The target, a MIP18 family-like domain-containing protein from Desulfurococcales, posed a problem of mixed chemistry. Its site set a valine-rich helix face beside an exposed strand edge, with arginines and a few acidic residues around them. A binder had to cover nonpolar surface, satisfy backbone hydrogen bonds and accommodate charge, all within a small area.

Target sequence: MTNQDAASKVVERVEKALRRVIVPGFDIDVVSAGIVRLVRVSRDRRRVAIVLDYTGSDPSCFACRFLNWLLWGKLLQRIEEEMRREGFEAVEFFDYRTGLRLGQGEG

Starting binder, 80 residues: GTYTVKALVIIRPDGKGEYIAPVIYDDPNRNEFDIVIAKSAEEALEIVKEILGDPTLIKEFKDGNDTIYIFEFEVEEEEQ

Folding the sequences together gives this model.
Amino acid sequence: MTNQDAASKVVERVEKALRRVIVPGFDIDVVSAGIVRLVRVSRDRRRVAIVLDYTGSDPSCFACRFLNWLLWGKLLQRIEEEMRREGFEAVEFFDYRTGLRLGQGEG
Amino acid sequence: GTYTVKALVIIRPDGKGEYIAPVIYDDPNRNEFDIVIAKSAEEALEIVKEILGDPTLIKEFKDGNDTIYIFEFEVEEEEQ
């Protein structure tokens, strides 16, 4: 059982870390852009899964429509770097609409 | 078969235009929690309901700026 207070501290760290990641070609962070929709954190807080609107199907994520696969690769790498800086040991990425696992970042 | 799980959901405005909603599960077989991020409380709740798979609302209450939900939903047992 993870107690509510401990989860709240992890939530704060995740949000702040994600807000440090700026979308390539835009002056907005991945949270404000609507790119990151869901984060799943393991109970031991060593693993994290980031669920993104990778396919750009959500009209409210206009930045998603301008990202190509090269820029997505850079974005995923930056997200992974920030998550590892916060102490996560394993980072995985998934597309929100399809649930498919996205390419793994270079370690 | 299936079994029933309760989820505690806290939909919190972050003061920067987003809503951050941790989803904490009361499930001895689950070793994770989720964080939903949305542009509105309504969108956050929609995402939560998609994750939980048509859950039953057990309790809803306010705590300051947070709206707290307790949902109940069914989970399929792992294989075998």
């Amino acid at each position: 059982m993870t107690n509510q207070d401990a989860a709240s501290k992890v939530v704060e760290r995740v949000e702040k870390a994600l807000r440090r990641v700026i979308v390539p070609g835009f002056d907005i962070d991945v949270v404000s852009a609507g790119i990151v929709r869901l984060v799943r954190v393991s109970r031991d807080r060593r693993r994290v899964a980031i669920v993104l609107d990778y396919t750009g199907s959500d009209p409210s994520c206009f930045a998603c429509r301008f990202l190509n696969w090269l820029l997505w690769g850079k974005l995923l790498q930056r997200i992974e770097e920030e998550m590892r800086r916060e102490g996560f040991e394993a980072v995985e990425f998934f597309d929100y609409r399809t649930g498919l696992r996205l390419g793994q970042g270079e370690g | 078969g299936t079994y029933t799980v309760k989820a505690l959901v806290i939909i919190r405005p972050d003061g920067k235009g987003e809503y951050i909603a941790p989803v904490i599960y009361d499930d001895p077989n689950r070793n994770e929690f989720d964080i939903v991020i949305a542009k509105s409380a309504e969108e956050a709740l929609e995402i939560v309901k998609e994750i939980l798979g048509d859950p039953t609302l057990i309790k809803e209450f306010k705590d300051g700026n947070d709206t707290i939900y307790i949902f109940e939903f069914e989970v399929e047992e792992e294989e075998q």

Nothing was tested at the bench; all structures and effects on binding were computed. At the start, the binder's third strand paired with the target's strand from R37 to V41. Each variant was compared with the template, the best design up to that point. All mutations were in the binder.

## Variant 1: positions 24, 47 and 51

I24->M, I47->V and I51->Q replaced isoleucines that packed against the target's Q4, Y96 and L38, respectively. The variant ranked worse. It had no reliable pose, so new contacts could not be read. Weakened nonpolar packing was a plausible cause, but no single mutation could be blamed.

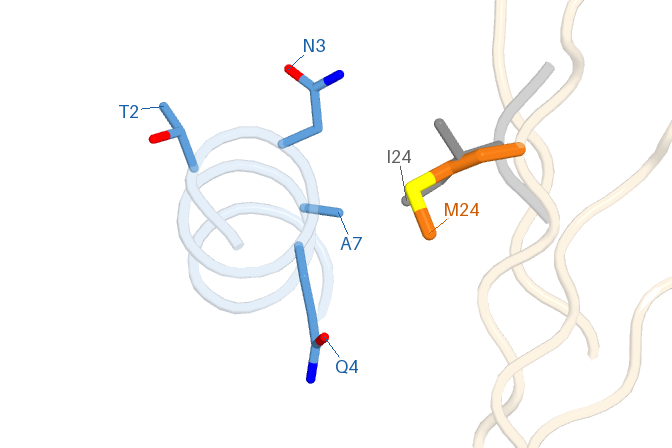
I24->M beside the target's T2, N3, Q4 and A7, with the old side chain gray, the new one orange and target residues blue. Each close-up shows one of several predicted models, with close polar atoms joined by dashes; the text goes by what most predictions agree on, which may be fewer bonds.

## Variant 2: positions 30 and 51

R30->Y was paired with I51->Q. Loop residue R30 lay near the target's like-charged R40 and made a backbone hydrogen bond to its R43, while helical I51 rested on the target's L38. The result was a predicted loss, with the binder's placement uncertain. Both variants so far had contained Q51, casting suspicion on a polar amide facing leucine.

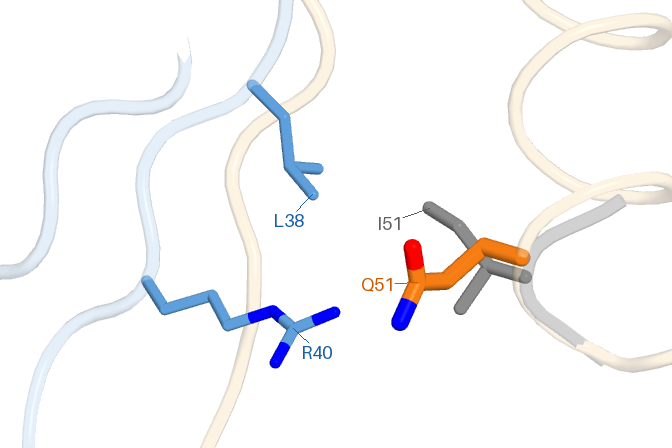
I51->Q with the target's L38 and R40.

## Variant 3: positions 19 and 58

Y19->F and I58->L altered strand residues that had no consistent contact with the target. The modelled interface improved, and both mutations entered the template. Neither new residue engaged the target, so contacts did not explain the gain.

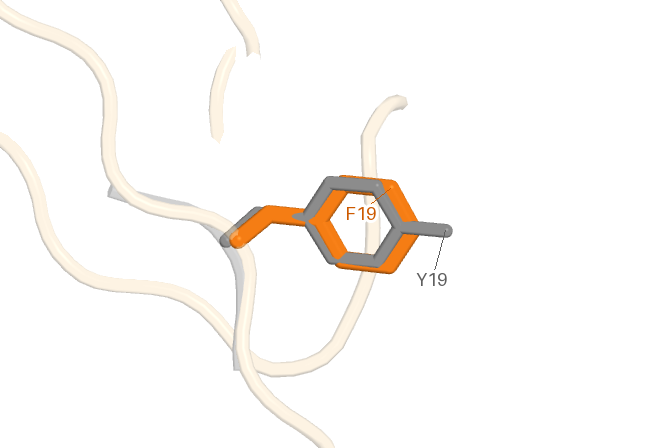
Y19->F, with no target residue near enough to draw.

## Variant 4: positions 31, 33 and 35

N31->D, F33->W and I35->L fell in and beside the pairing strand. The old residues made backbone hydrogen bonds with the target's R43, V41 and V39, respectively. F33 also packed on the target's A7, V10 and V41, and I35 on its V11, V14 and V39. This variant ranked far worse and yielded no dependable pose. Tryptophan may have been too bulky, or leucine may have suited the strand less well than β-branched isoleucine.

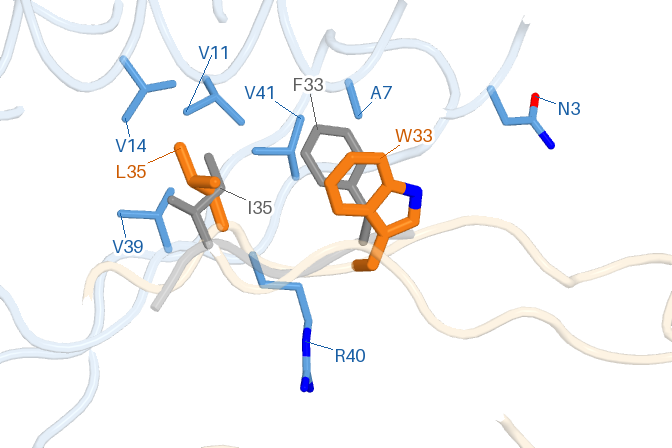
F33->W and I35->L, overlaid on the earlier design's pose, near the target's A7, V11, V14, V39 and V41.

## Variant 5: positions 19 and 69

F19->Y restored a hydroxyl and Y69->F removed one, both at strand positions without steady target contact. The modelled interface deteriorated. The new residues also stayed off the target, leaving the loss unexplained, although it agreed with a preference for F19.

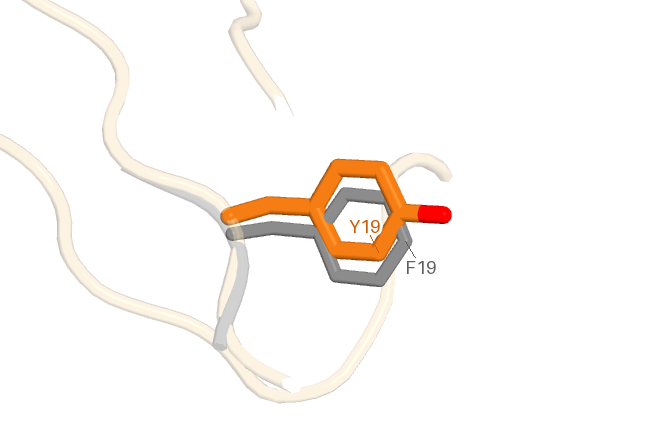
F19->Y, with no target residue within drawing range.

## Variant 6: positions 18 and 61

E18->R reversed the charge of a loop residue that formed a salt bridge with the target's R19 and packed on its V31. F61->E changed a strand residue away from the interface. A predicted gain followed, and both were kept.

R18 hydrogen-bonded to the backbone of the target's S32, a contact the binder's K39 lost. Binder R12 gained a salt bridge to the target's E15, and binder I37 gained packing on V36 and another hydrogen bond to R37 of the target. The loop may have settled more favorably, though E61 could have contributed.

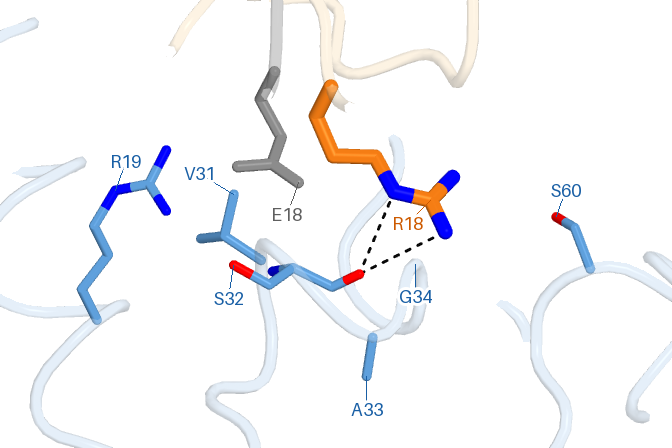
E18->R among the target's R19, V31, S32 and S60.

## Variant 7: positions 20, 25 and 32

I20->L, Y25->F and E32->R came together. I20 grazed the target's E15, R19 and V31, and Y25 its R40, while E32 packed and formed a salt bridge with that same arginine. The predicted loss was large, and no trustworthy pose emerged. Putting an arginine against the target's R40 probably introduced repulsion.

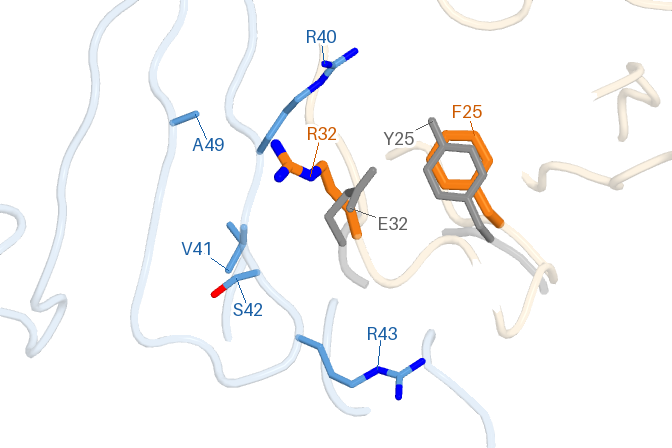
E32->R and Y25->F near the target's R40, V41, S42 and R43.

## Variant 8: positions 39 and 51

K39->R replaced a loop lysine bridged to the target's D58, and I51->E put an acid where isoleucine met the target's L38. The variant ranked far worse. Yet R39 kept the bridge and reached the target's S60, and E51 paired with its R40. These additions apparently did not offset losing the L38 packing and a hydrogen bond from binder I37 to the target's R37. Exposed salt bridges often contribute little because water competes for both partners.

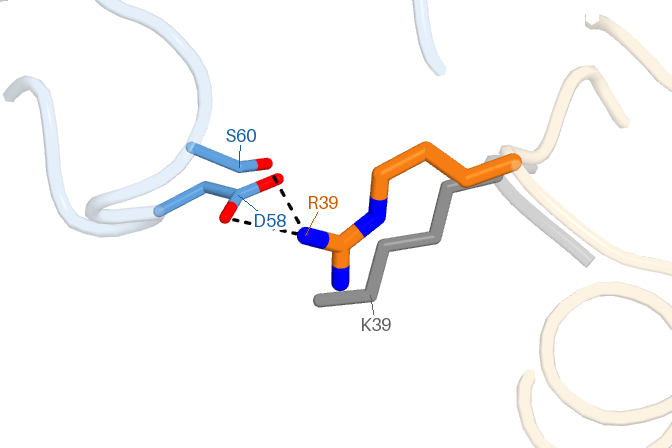
K39->R with the target's D58 and S60.

## Variant 9: positions 32 and 37

E32->Y removed the acid paired with the target's R40. I37->T shortened a strand residue that packed on the target's V31, V36 and R37. The ranking was essentially unchanged, and the template stayed. Y32 still lay against R40, while T37 kept the strand pairing and hydrogen-bonded to the backbone of the target's V36. The salt bridge seemed dispensable, unless the two mutations offset each other.

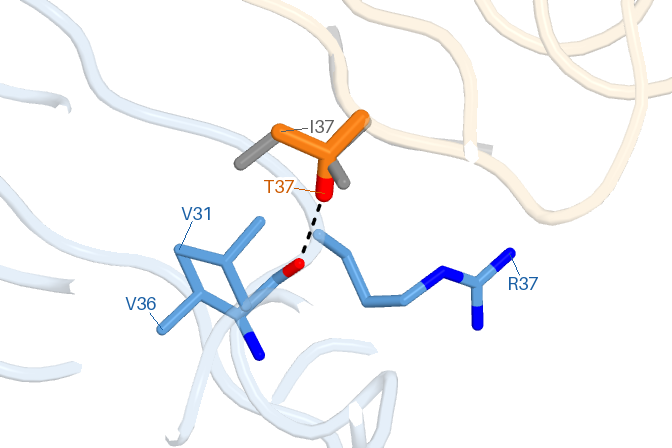
I37->T beside the target's V31, V36 and R37.

## Variant 10: positions 16, 27 and 32

K16->W, D27->Y and E32->H each removed a charge. K16 sat near the target's like-charged R19, D27 brushed its R43, and E32 bridged to its R40. The modelled interface deteriorated. W16 made only glancing contact, Y27 had no steady partner, and H32 packed on R40 without a salt bridge. Binder R18 gained hydrogen bonds, but binder N31 lost its backbone bond to the target's R43, so fraying at the strand's end may have mattered.

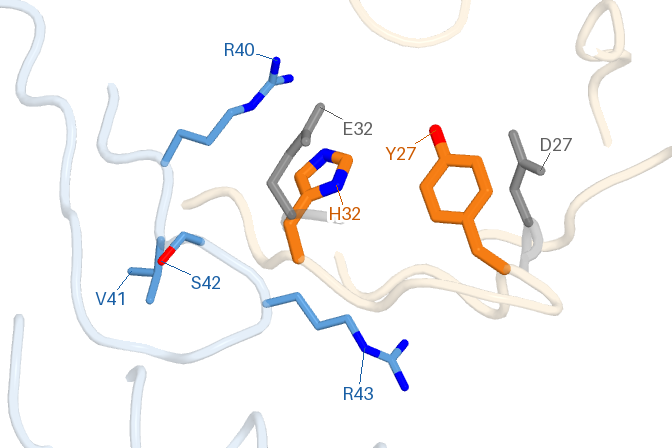
E32->H and D27->Y near the target's R40, S42 and R43.

## Variant 11: positions 18 and 34

R18->E reverted the residue bonded to the backbone of the target's S32. D34->N neutralized a strand residue that packed on the target's L38 and bridged to its R40. A large predicted loss resulted. Both new residues made only faint contact, and binder I37 lost a hydrogen bond to the target's R37. Since E18 had been tolerated in earlier templates, the missing charge at 34 was a reasonable suspect.

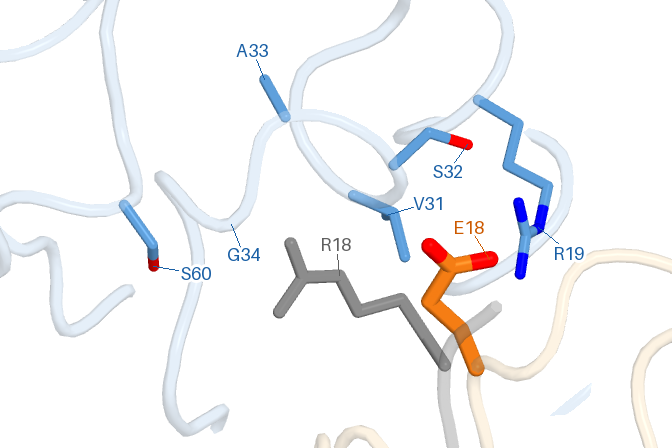
R18->E with the target's R19, V31 and S32.

## Variant 12: position 10

I10->T alone changed a first-strand residue that only skimmed the target's Q4. The variant ranked better and became the template. T10 had no steady target contact. Binder R18 gained bonds to the backbone of the target's A33 and S60, while binder E32 lost its salt bridge. The benefit was probably indirect, with threonine keeping the β-branching while exposing less nonpolar surface.

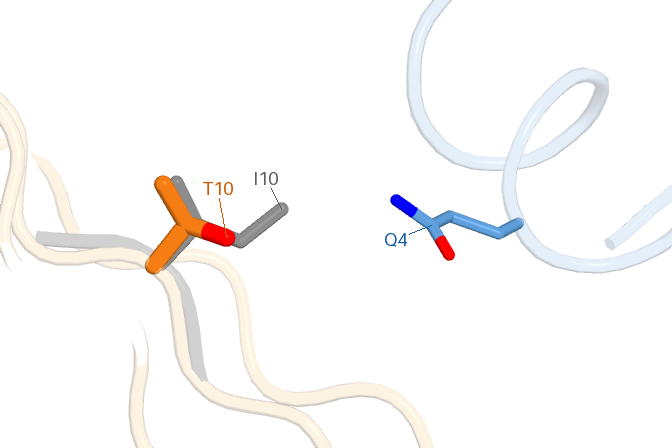
I10->T and the target's Q4.

## Variant 13: positions 10 and 47

T10->I restored isoleucine at a position now clear of the target. I47->K put a charge on a helix residue lightly touching the target's R37 and Y96. The variant ranked far worse, and its pose could not be trusted. It surrendered the previous gain, and lysine near the target's R37 may have added repulsion.

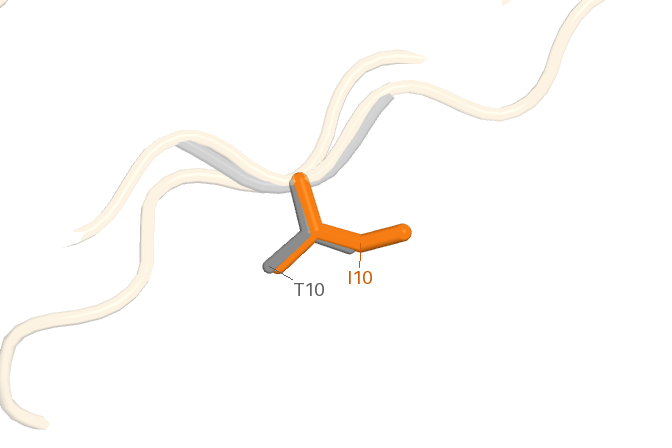
T10->I, overlaid on the earlier design's pose, with no target residue close enough to show.

## Variant 14: positions 22, 33 and 62

P22->S, F33->Q and K62->R were all strand mutations. P22 packed on the target's V11, F33 lay among its A7, V10, V11 and V41, and K62 had no steady partner. The modelled interface improved, and all three were carried forward.

Q33 kept the strand pairing and the packing on the target's A7 and V10, adding a hydrogen bond to the A7 backbone. S22 made only light contact, and R62 none that persisted. Binder I20 and I24 gained packing on the target's E15 and N3, while R18 lost its recently added bonds. Glutamine may have supplied both packing and a polar anchor, and removing proline may have regularized the second strand.

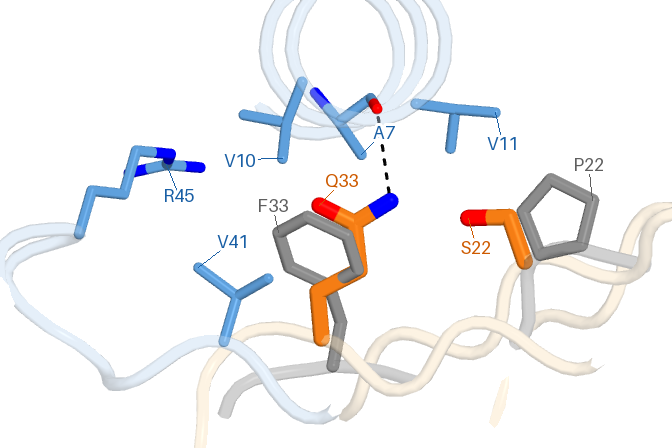
F33->Q and P22->S against the target's A7, V10, V11 and V41.

## Variant 15: positions 22, 31 and 51

S22->A, N31->Y and I51->M replaced residues in light contact with the target: S22 with A7 and V11, N31 with V41 to R43, and I51 with L38 and R40. The predicted loss was large. A22 nevertheless packed on V11 and Y31 made a backbone bond with R43, whereas M51 merely grazed R40 and binder I24 left the target's N3. These shifts did not clearly explain so large a drop.

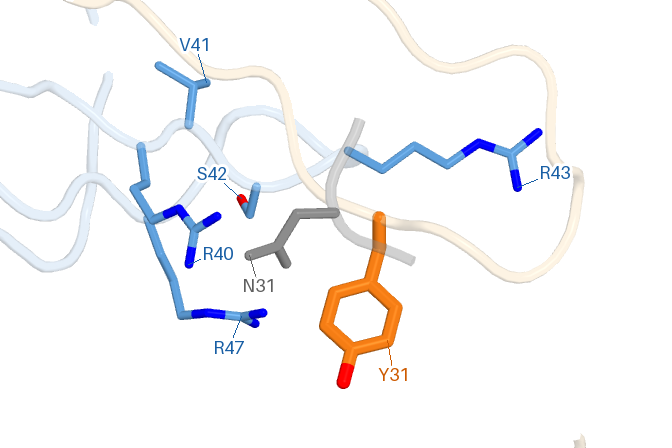
N31->Y near the target's V41, S42, R43 and R47.

## Variant 16: positions 12, 16 and 34

R12->V, K16->Q and D34->K changed the charge pattern. R12 had bridged to the target's E15 and D34 to its R40, while K16 lay near its R19. The variant ranked far worse, with no well-defined pose. Removing both bridges and facing R40 with a lysine was the likely cause.

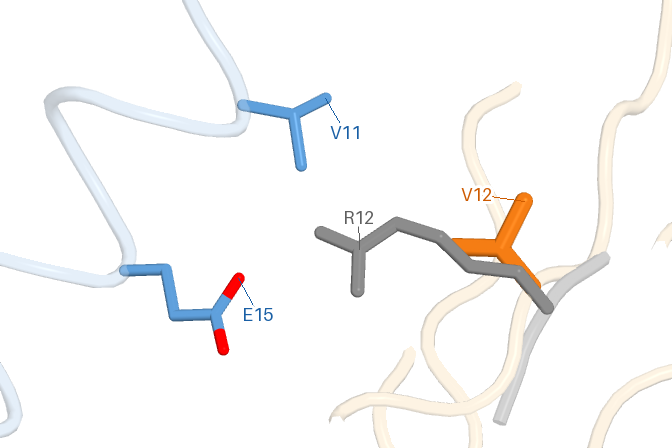
R12->V, overlaid on the earlier design's pose, with the target's V11 and E15.

## Variant 17: positions 8, 18 and 79

L8->Y changed a strand residue packed on the target's Q4, R18->K the loop residue bonded to its S32, and E79->Q a residue away from the interface. This brought a predicted gain, and all three were kept. K18 packed on S32, while Y8 and Q79 had no steady contact. Binder E32 gained a backbone bond with the target's V41 and packing on its R45, so firmer strand pairing may have helped, though no mutation could be credited alone.

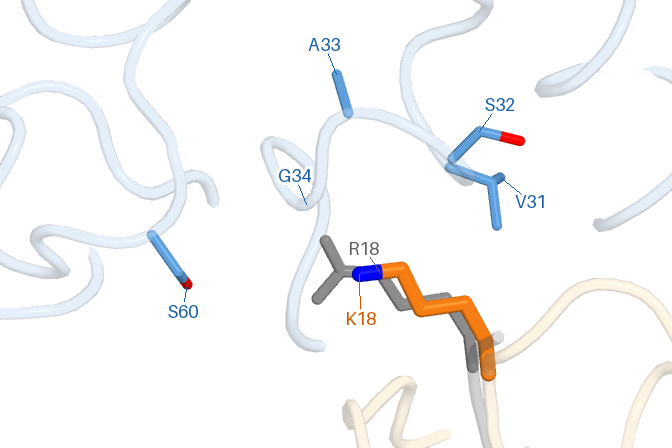
R18->K with the target's V31, S32, A33 and S60.

## What the target favored

Variant 17 was the best design, ranking far better than the start, with a confidently predicted interface.

Final binder: GTYTVKAYVTIRPDGKGKFIASVIYDDPNRNEQDIVIAKSAEEALEIVKEILGDPTLLKEERDGNDTIYIFEFEVEEEQQ

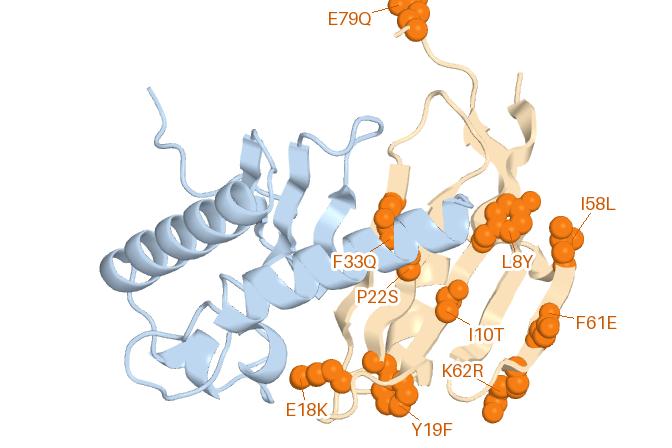
The final complex, with the target pale blue, the binder pale orange and side chains that differ from the start as orange spheres.

The predictions favored a binder strand, residues 32 to 37, paired with the backbone of the target's R37, V39 and V41. Nonpolar I35 covered the target's V11 and V14, and I37 its V31 and V36, although threonine was tolerated at 37. Position 33 accommodated a glutamine that both packed and hydrogen-bonded at the target's A7.

Around this core, the models favored complementary charge: binder D34 against the target's R40, with binder R12, D14, E32 and E43 facing its E15, R19, R45 and R37. They also preferred a long basic side chain at 18 and threonine at 10, the only mutation tested alone.

The predictions argued against positive charge at 32, 34 or 47, neutralizing D34, combining W33 with L35, and replacing I51, though each warning came from variants with several mutations. Extra contacts alone did not ensure a predicted gain, and changes away from the interface could shift the ranking in either direction.